Designing a minibinder against a Streptomyces CbrC family protein

The binder covers a mixed surface on its target, a CbrC family protein from an unclassified Streptomyces. A patch of aromatic and other nonpolar side chains lies beside the target's C-terminal tail, and the loops around it offer aspartates and exposed backbone. The structures and binding outcomes described here are all computed predictions, and none has been measured.

Target sequence: MSTNLPYFRYHPDPVASESIRESAETCACCNLNTGWIYTATFFTAQDVSGRFCPWCIADGSAAERFEGEFTDAYGLDSVSEETLVQVTRRTPGFHAWQDPHWLVHCNDAAAFIGEVGYTELAAHPEALDQLRLDLRMSGWHDASQLDTFLTHLGQGASAMLFRCTVCGTHLAYADAS

Starting binder sequence: VRRERADPYKSPLPDRQRLRLERYRERLRDYDAPDLESFPSEELYRGFIRVLLARAERRLEYYR

Computed backbone of the complex, before any changes:
């Protein structure tokens, strides 16, 4: 881990999630070679030629200057406006196969941990149970087939793992290319 | 790339979120669906495709 990177409450290890990578690319926002670049999605109507360093994400300057957001706000209704701004404008997004869904728990946004398979997800049985229930509620009715799907996470589909910023419980949703 | 000319924080709510939903649906079409060969079986693939479609419908209804 680089000790010089900004801290992101809602994405505490963006290097491990590969949303931020070492790079010689010049930041399109501050025009400096900071050594790091954000590699996931930025939603804007502007033509942006280049990518942003983590510092221009953390201080909100990239989102403000280029009038964009790092994640879809779907599902973030219950959080304060301050939290919404922090998550969408000052937090690196994550690599998602479908449009990202930032999870909420305890009236706060959860912290994105990473894309994981079954082995890591199963170390958090509360997240596994919550994911199973969510998939059932989304139309997956065959329980045996669903259990097989969950045990094969990492093959075809994966889990996007989060941790509640208030109570520390884990939650997840499933995603696939 | 979810808005054209309006400030996303000052856009009328339905238009802004409608554009996001259209891009979500286009991304599914651009990839034609998740890669079947990456799944352990066709049954698991079809099960997850139903989940993705249900998610898209919920997201669309949310932004109406």
């Amino acid at each position: 881990m680089s000790t010089n990177l900004p801290y992101f409450r809602y994405h505490p290890d963006p290097v491990a999630s590969e949303s931020i990578r070492e790079s010689a690319e010049t930041c399109a926002c501050c025009n400096l070679n900071t050594g790091w670049i954000y590699t996931a999605t930025f939603f804007t109507a502007q033509d942006v030629s280049g990518r942003f360093c983590p510092w221009c994400i953390a201080d909100g300057s990239a989102a403000e200057r280029f009038e964009g957001e790092f994640t879809d706000a779907y599902g973030l209704d219950s959080v304060s406006e301050e939290t919404l701004v922090q998550v969408t404008r000052r937090t690196p997004g994550f690599h998602a196969w479908q449009d990202p869904h930032w999870l909420v728990h305890c009236n706060d946004a959860a912290a994105f941990i990473g894309e994981v398979g079954y082995t890591e997800l199963a170390a958090h049985p509360e997240a596994l149970d919550q994911l199973r229930l969510d998939l059932r509620m989304s139309g997956w009715h065959d329980a045996s087939q669903l259990d097989t799907f969950l045990t094969h996470l990492g093959q075809g589909a994966s889990a996007m793992l989060f941790r509640c910023t208030v109570c520390g419980t884990h939650l997840a949703y499933a995603d696939a290319s | 790339v979810r808005r054209e000319r309006a400030d996303p924080y000052k856009s009328p709510l339905p238009d802004r979120q409608r554009l996001r939903l259209e891009r979500y649906r286009e991304r599914l079409r651009d990839y034609d669906a998740p890669d079947l060969e990456s799944f352990p079986s066709e049954e698991l693939y079809r099960g997850f495709i139903r989940v993705l479609l249900a998610r898209a419908e919920r997201r669309l209804e949310y932004y109406r």

The 64-residue binder has two helices joined by a loop. At the start, the first helix faces target Asp72 and Asp99, and the connecting loop runs past target Gly156 and the tail. The second helix stretches from target Phe149 and Trp140 to Tyr74. Each variant is made from the best design so far, called the template, and is compared with it.

1. Would R55K make the binder better? Prediction: Probably not; it looks unchanged. Arg55, in the binder's second helix, hydrogen-bonds to the backbone of target Ala174. In a shifted pose, lysine instead forms a salt bridge with target Asp134, and binder Arg16 bonds to the backbone of target Phe43. These exchanges may roughly cancel, and the starting design remains the template.

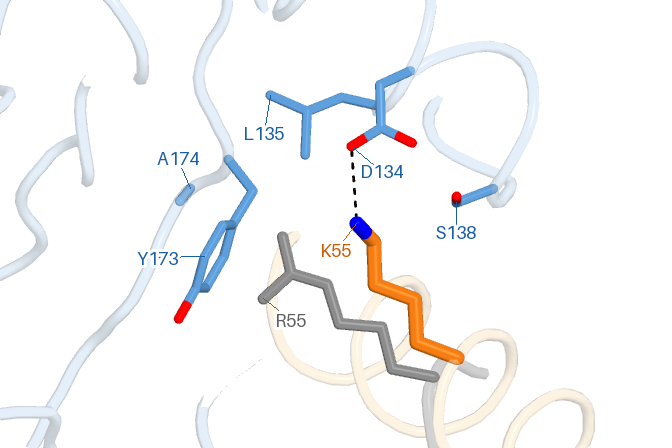
R55K near target Asp134, Ser138 and Ala174, with the old side chain gray, the new one orange and target residues blue. In every panel, a dashed line is a polar contact in that particular model; some don't hold up in repeat predictions, and the text doesn't count them.

2. Could R20V give the binder a tighter hold on the target? Prediction: No, the modelled hold stays similar. Arg20, in the binder's first helix, forms a salt bridge with target Asp72, whereas the short, neutral valine only grazes target Asp99. As the binder shifts, its Arg16 pairs with that same Asp99, perhaps making up for the lost bridge. The mutation is not kept.

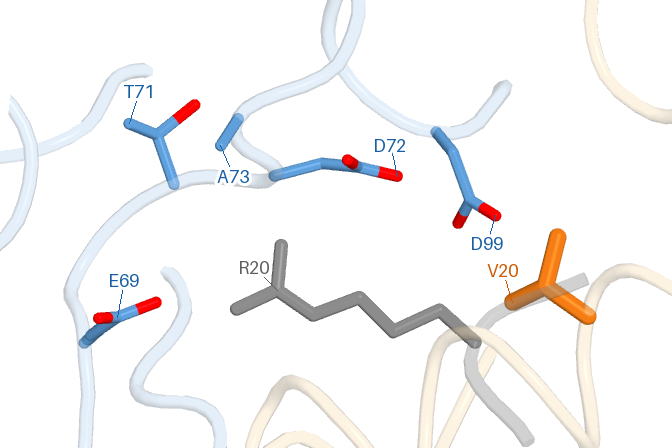
R20V beside target Glu69, Asp72 and Asp99.

3. What is the expected binding outcome of Y24W/Y63F? Prediction: Probably diminished binding. Binder Tyr24 rests against target Asp99, while binder Tyr63 hydrogen-bonds to target Asp72 and the backbone of target Tyr74. Tryptophan adds bulk at the first site, and phenylalanine removes the hydroxyl at the second. Either could be responsible, since the variant cannot be placed reliably on the target. Both tyrosines stay.

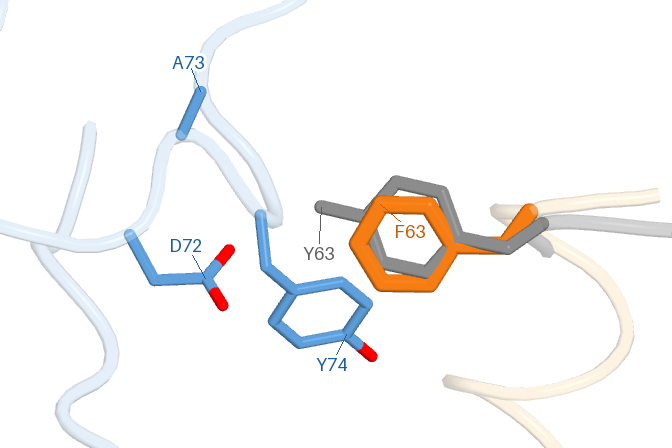
Y63F with target Asp72, Ala73 and Tyr74.

4. Rank Y63W against the template: which binds the target more strongly? Prediction: Neither; they look equivalent. At the end of the second helix, tryptophan still lies against target Tyr74 but lacks the tyrosine's hydrogen bonds. The pose shifts, and binder Asp35 loses its backbone bond to target Ser177. A large aromatic ring may be enough at position 63, but the template is unchanged.

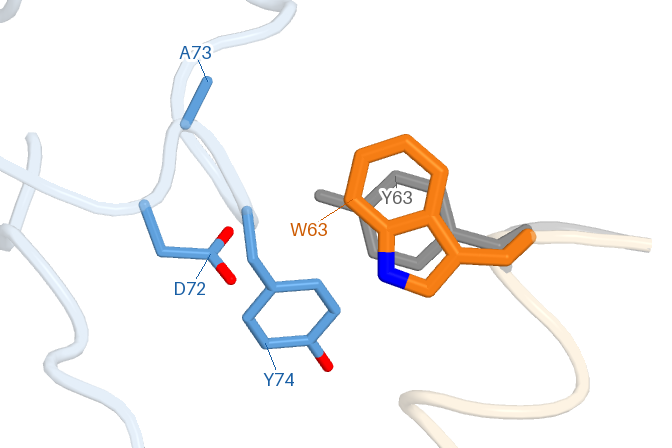
Y63W with target Asp72, Ala73 and Tyr74.

5. Would F48E improve the binder? Prediction: Probably not; it looks worse. Phe48, in the binder's second helix, nestles between target Trp140, Phe149 and the stretch from Ala174 to Ala176. The glutamate variant finds no dependable placement. A likely reason is the cost of burying a negative charge among nonpolar groups and next to target Asp175. Phenylalanine stays.

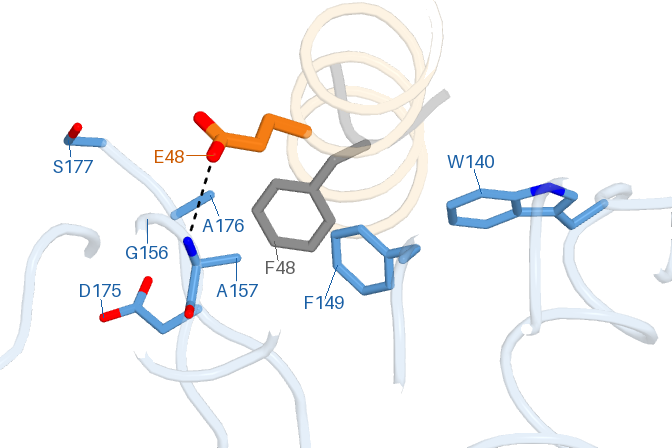
F48E among target Trp140, Phe149, Asp175 and Ala176.

6. Could R27H/F48P tighten the binder's hold? Prediction: No, a far looser hold is expected, and the binding geometry becomes uncertain. Histidine is shorter than binder Arg27 and mostly neutral, so it is unlikely to keep the salt bridge to target Asp99. Proline takes away the ring that meets target Trp140 and Phe149, and may also kink the second helix. The effects cannot be separated, and both mutations are dropped.

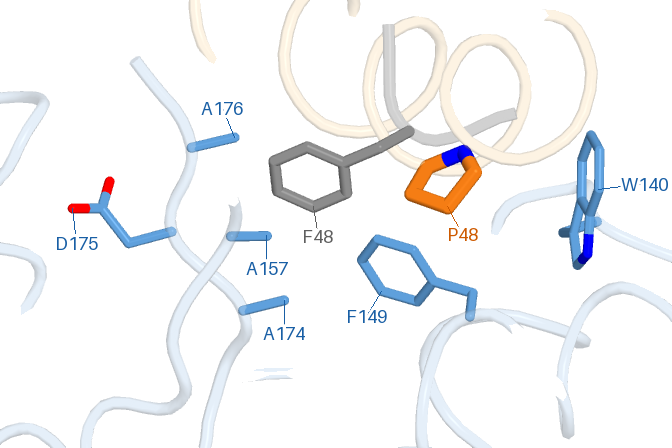
F48P among target Trp140, Phe149, Ala174 and Ala176.

7. What is the expected binding outcome of R3Q/F48K? Prediction: Probably weaker binding, with no trustworthy pose. Arg3, in the binder's N-terminal loop, contacts target Ala45 in the template. Lysine at position 48 brings a positive charge to the site where glutamate brought a negative one, suggesting that this nonpolar pocket suits neither, although R3Q may contribute. The template stands.

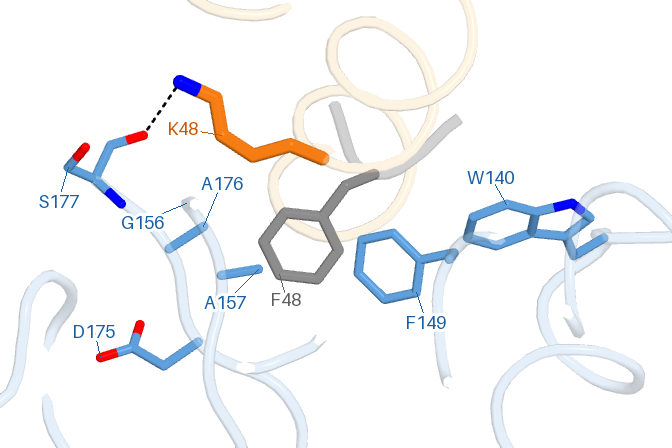
F48K among target Trp140, Phe149, Ala157 and Asp175.

8. Which binds more strongly, Y9R/Y62I or the template? Prediction: The template appears stronger and is retained. Binder Tyr9 hydrogen-bonds to target Glu69 and lies against target Arg89, while binder Tyr62 meets target Tyr74 and bonds to target Asp77. Each mutation removes a ring and a hydroxyl, and either loss could matter. The variant's placement is too uncertain to show any replacement contacts.

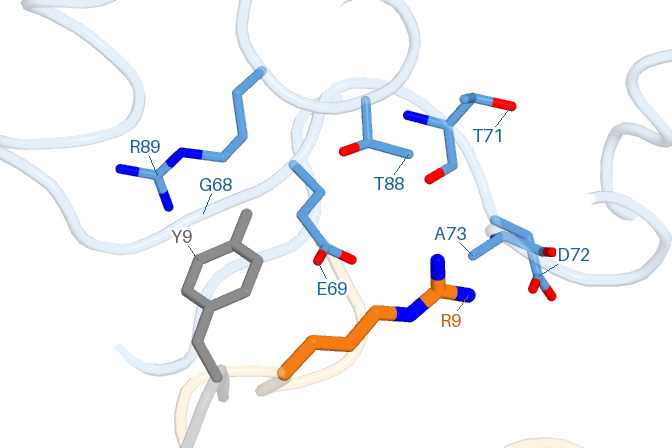
Y9R, with the variant laid onto the template's pose, near target Glu69, Asp72 and Arg89.

9. Would F39M make the binder better? Prediction: Probably not; it looks far worse. Phe39, in the binder's connecting loop, sits against target Gly156, Ala157 and Ala176. Methionine is also nonpolar, yet it yields no convincing pose. A flat, rigid ring may cover these small residues, or brace the loop, better than a flexible chain can. Phe39 is retained.

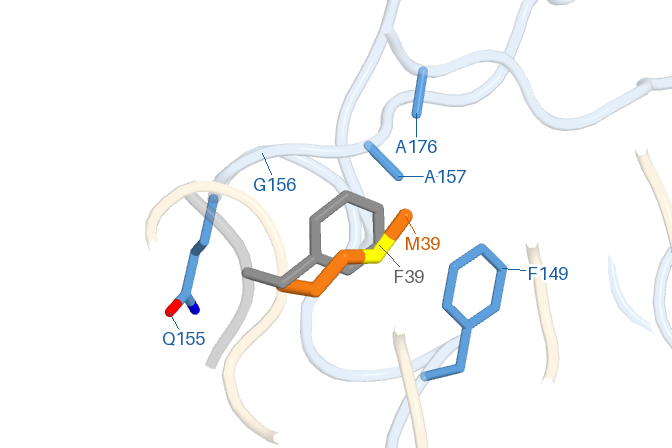
F39M beside target Phe149, Gly156, Ala157 and Ala176.

10. Could D15E/S38R give the binder a tighter hold? Prediction: Yes, a tighter hold is expected. In the connecting loop, binder Arg38 keeps the serine's backbone hydrogen bond to target Gly156 and adds a bond to target Ser177, plausibly through its longer reach. Position 15 has no lasting target contact before or after.

The pose also shifts: binder Arg20 gains a salt bridge to target Asp99 and binder Tyr24 a hydrogen bond to target Gln98, while binder Pro34 and Asp35 lose contacts with the tail. Neither mutation can be credited alone, and both enter the new template.

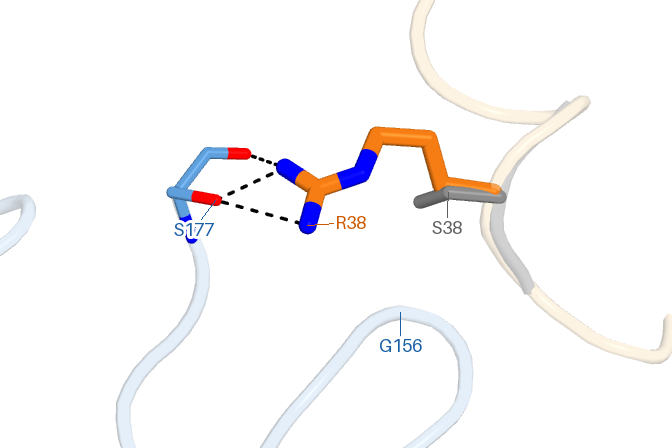
S38R with target Gly156 and Ser177.

11. What is the expected binding outcome of Y9W/E43L? Prediction: Probably diminished binding. Binder Tyr9 now lies against target Phe43, whereas tryptophan settles among target Phe42, Val48, Arg51 and Phe52. Binder Leu43 meets target Gln145 more fully than the glutamate does. However, the binder shifts, and its Arg38 and Phe39 lose contacts with target Gly156, as does its Tyr24 with target Gln98. These losses may outweigh the gains around the binder's N-terminal loop, and the variant is set aside.

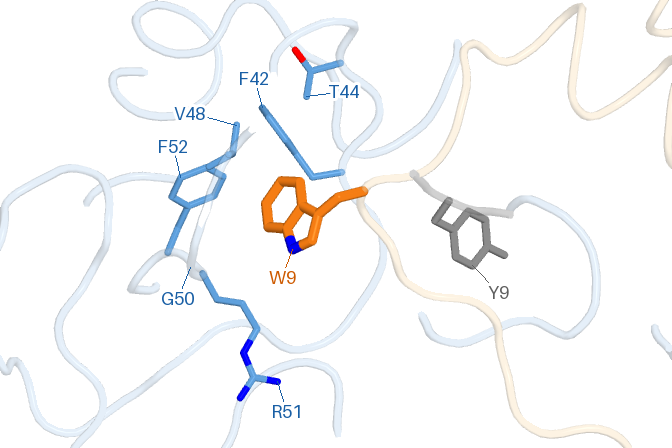
Y9W, with the old binder laid onto the new pose, near target Phe42, Val48, Arg51 and Phe52.

12. Rank R2L/L13A against the template: which binds more strongly? Prediction: Neither; they look equivalent. Binder Arg2 only brushes target Thr41, Trp97 and Gln98, and binder Leu13 scarcely reaches target Asp72. Their replacements make no persistent contact, so there is probably little to lose at these peripheral sites. Neither is carried forward.

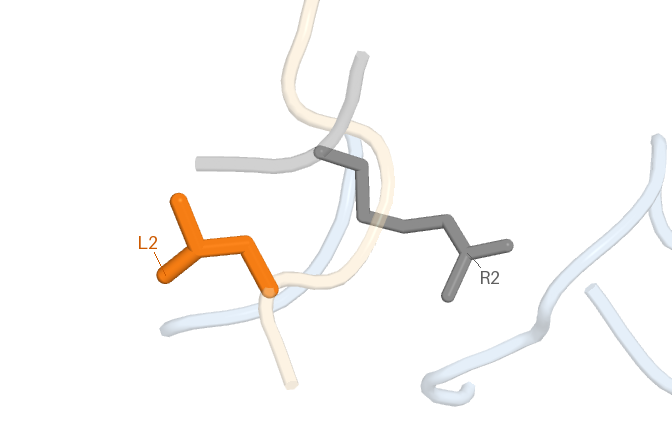
R2L, with the old binder laid onto the new pose and no target residue close enough to draw.

13. Would F48L/L52Q improve the binder? Prediction: Probably not; it looks far worse and has no reliable pose. Leucine keeps position 48 nonpolar but may underfill the space beside target Trp140 and Phe149. Binder Leu52 has no consistent target contact in this template, though a polar glutamine there could disturb the binder's own packing. The blame cannot be divided, and both mutations are discarded.

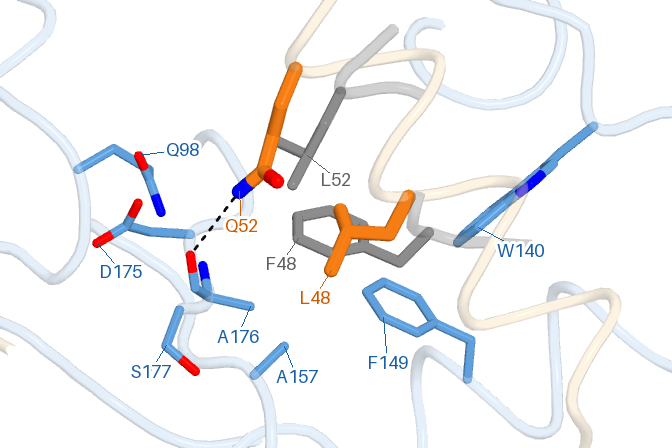
F48L/L52Q near target Gln98, Trp140, Phe149 and Ala176.

14. Could L13H/R59H tighten the binder's hold? Prediction: No, the computed hold stays similar. Binder Arg59 forms a salt bridge with target Asp72 and bonds to the backbone of target Asp99 and Pro100. Histidine gives these up but hydrogen-bonds to Asp72 and still touches target Tyr74. Binder His13 adds bonds to target Glu69 and Asp72, which may compensate, even as the connecting loop loses contacts with target Gly156. The template stays.

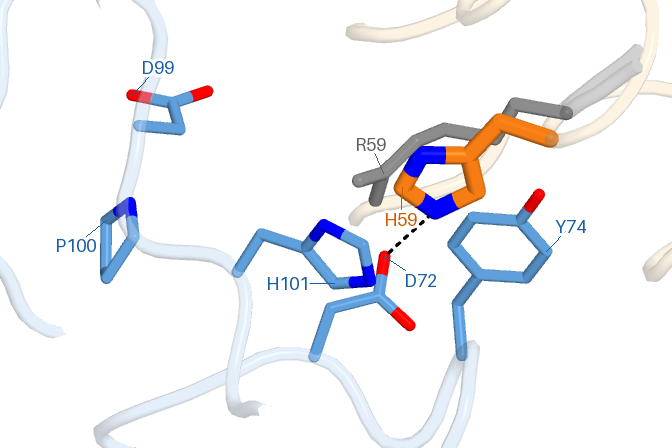
R59H with target Asp72, Tyr74, Asp99 and Pro100.

15. What is the expected binding outcome of D30N? Prediction: Probably much improved binding. Position 30, in the binder's first helix, makes no stable target contact as either residue. The pose shifts so that binder Pro34 rests on target Ala176 and Ser177, while binder Phe39 leaves Ala176 and binder Tyr62 leaves target Asp77. These contacts do not explain so large a gain. Removing a negative charge might ease repulsion from the acidic target or alter how the nearby loop sits. This variant becomes the template.

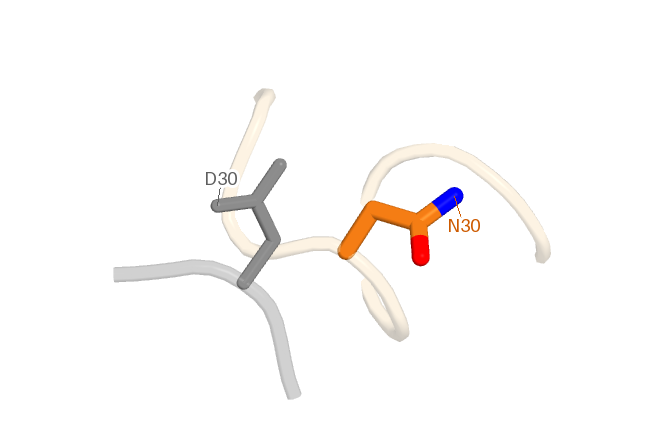
D30N, with no target residue close enough to draw.

16. Which binds more strongly, L44M/A54G or the template? Prediction: The template, by a wide computed margin. Binder Met44 keeps the leucine's contacts with target Gln145, Thr148 and Phe149 and also reaches Trp140. Binder Gly54 loses the alanine's faint touch on target Ser138. In the shifted pose, binder Pro34 leaves the tail and binder Arg38 loses its backbone bond to target Gly156. Glycine may loosen the second helix, or methionine may reseat it unfavorably. Neither is kept.

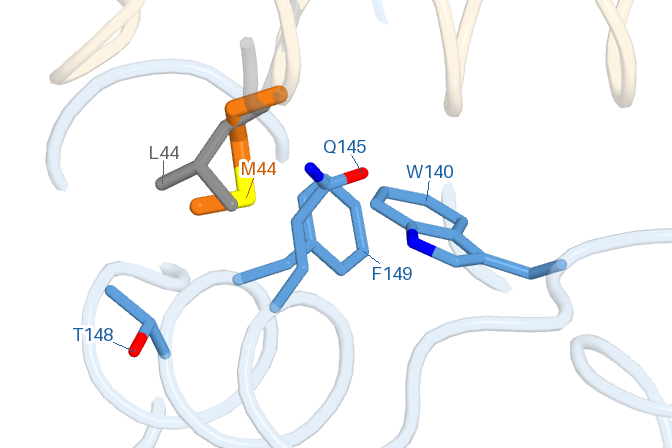
L44M among target Trp140, Gln145, Thr148 and Phe149.

17. Would Q17F/L36P make the binder better? Prediction: Probably not; it looks far worse. Gln17, in the binder's first helix, leans on target Phe43 and hydrogen-bonds to target Asp72, whereas phenylalanine makes no lasting contact in the shifted pose. Position 36 has no regular contact either way, though proline could reshape the connecting loop. Either mutation might explain the decline, and the template is unchanged.

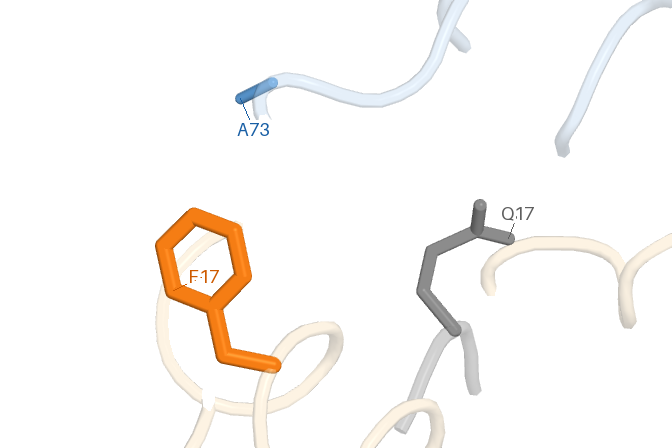
Q17F, with the old binder laid onto the new pose, near target Ala73.

18. Could Q17F alone give the binder a tighter hold? Prediction: No, a far looser hold is expected. Here the ring does reach target Phe43, Asp72 and Asp99, but it cannot supply the glutamine's hydrogen bond. Binder Pro34 also parts from the tail, and binder Arg59 loses its packing against target Asp99. Q17F is thus enough for a large predicted loss, plausibly because it sets a nonpolar ring against carboxylates. Gln17 stays.

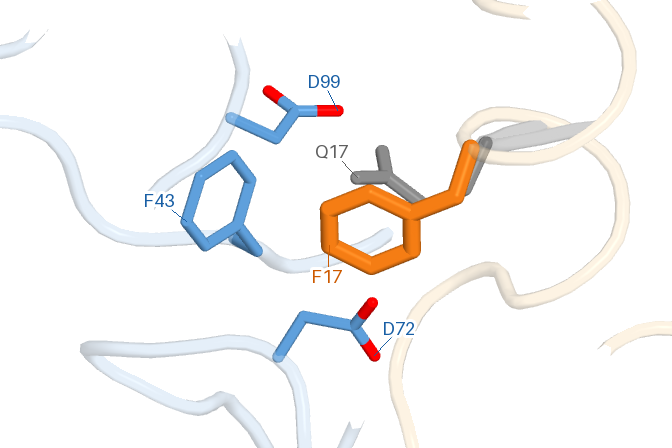
Q17F with target Phe43, Asp72 and Asp99.

The best design overall is variant 15, which carries D15E/S38R/D30N. It is predicted to bind far better than the starting design, and its interface is modelled with confidence.

Final binder sequence: VRRERADPYKSPLPERQRLRLERYRERLRNYDAPDLERFPSEELYRGFIRVLLARAERRLEYYR

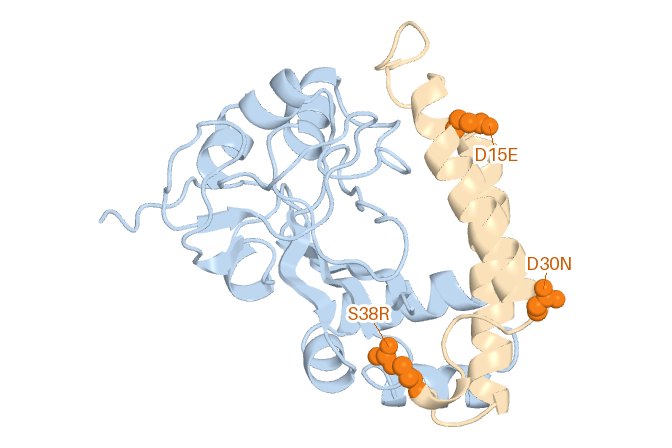
The whole final complex, with the target pale blue, the binder pale orange and the side chains that differ from the start as orange spheres.

What does this target want from a binder? The predictions favor a nonpolar center, with binder Phe48 between target Trp140, Phe149 and the tail, flanked by binder Leu44 and Val51. They also favor an aromatic ring at binder position 39, over target Gly156 and Ala157.

Around the acidic loops they favor polar and positive partners: binder Gln17 and Arg59 for target Asp72, and binder Arg20 for target Asp99. Positions 20, 55, 59 and 63 show some tolerance, apparently when other contacts remain or compensate. Asparagine is preferred to aspartate at position 30, and Arg38 is favored in combination with Glu15.

The predictions argue against methionine at position 39, phenylalanine at 17 and the pairing L44M/A54G, even though the last two make new local contacts. They also discourage replacing binder Phe48: every variant without it fares worse, although only F48E tests that position alone.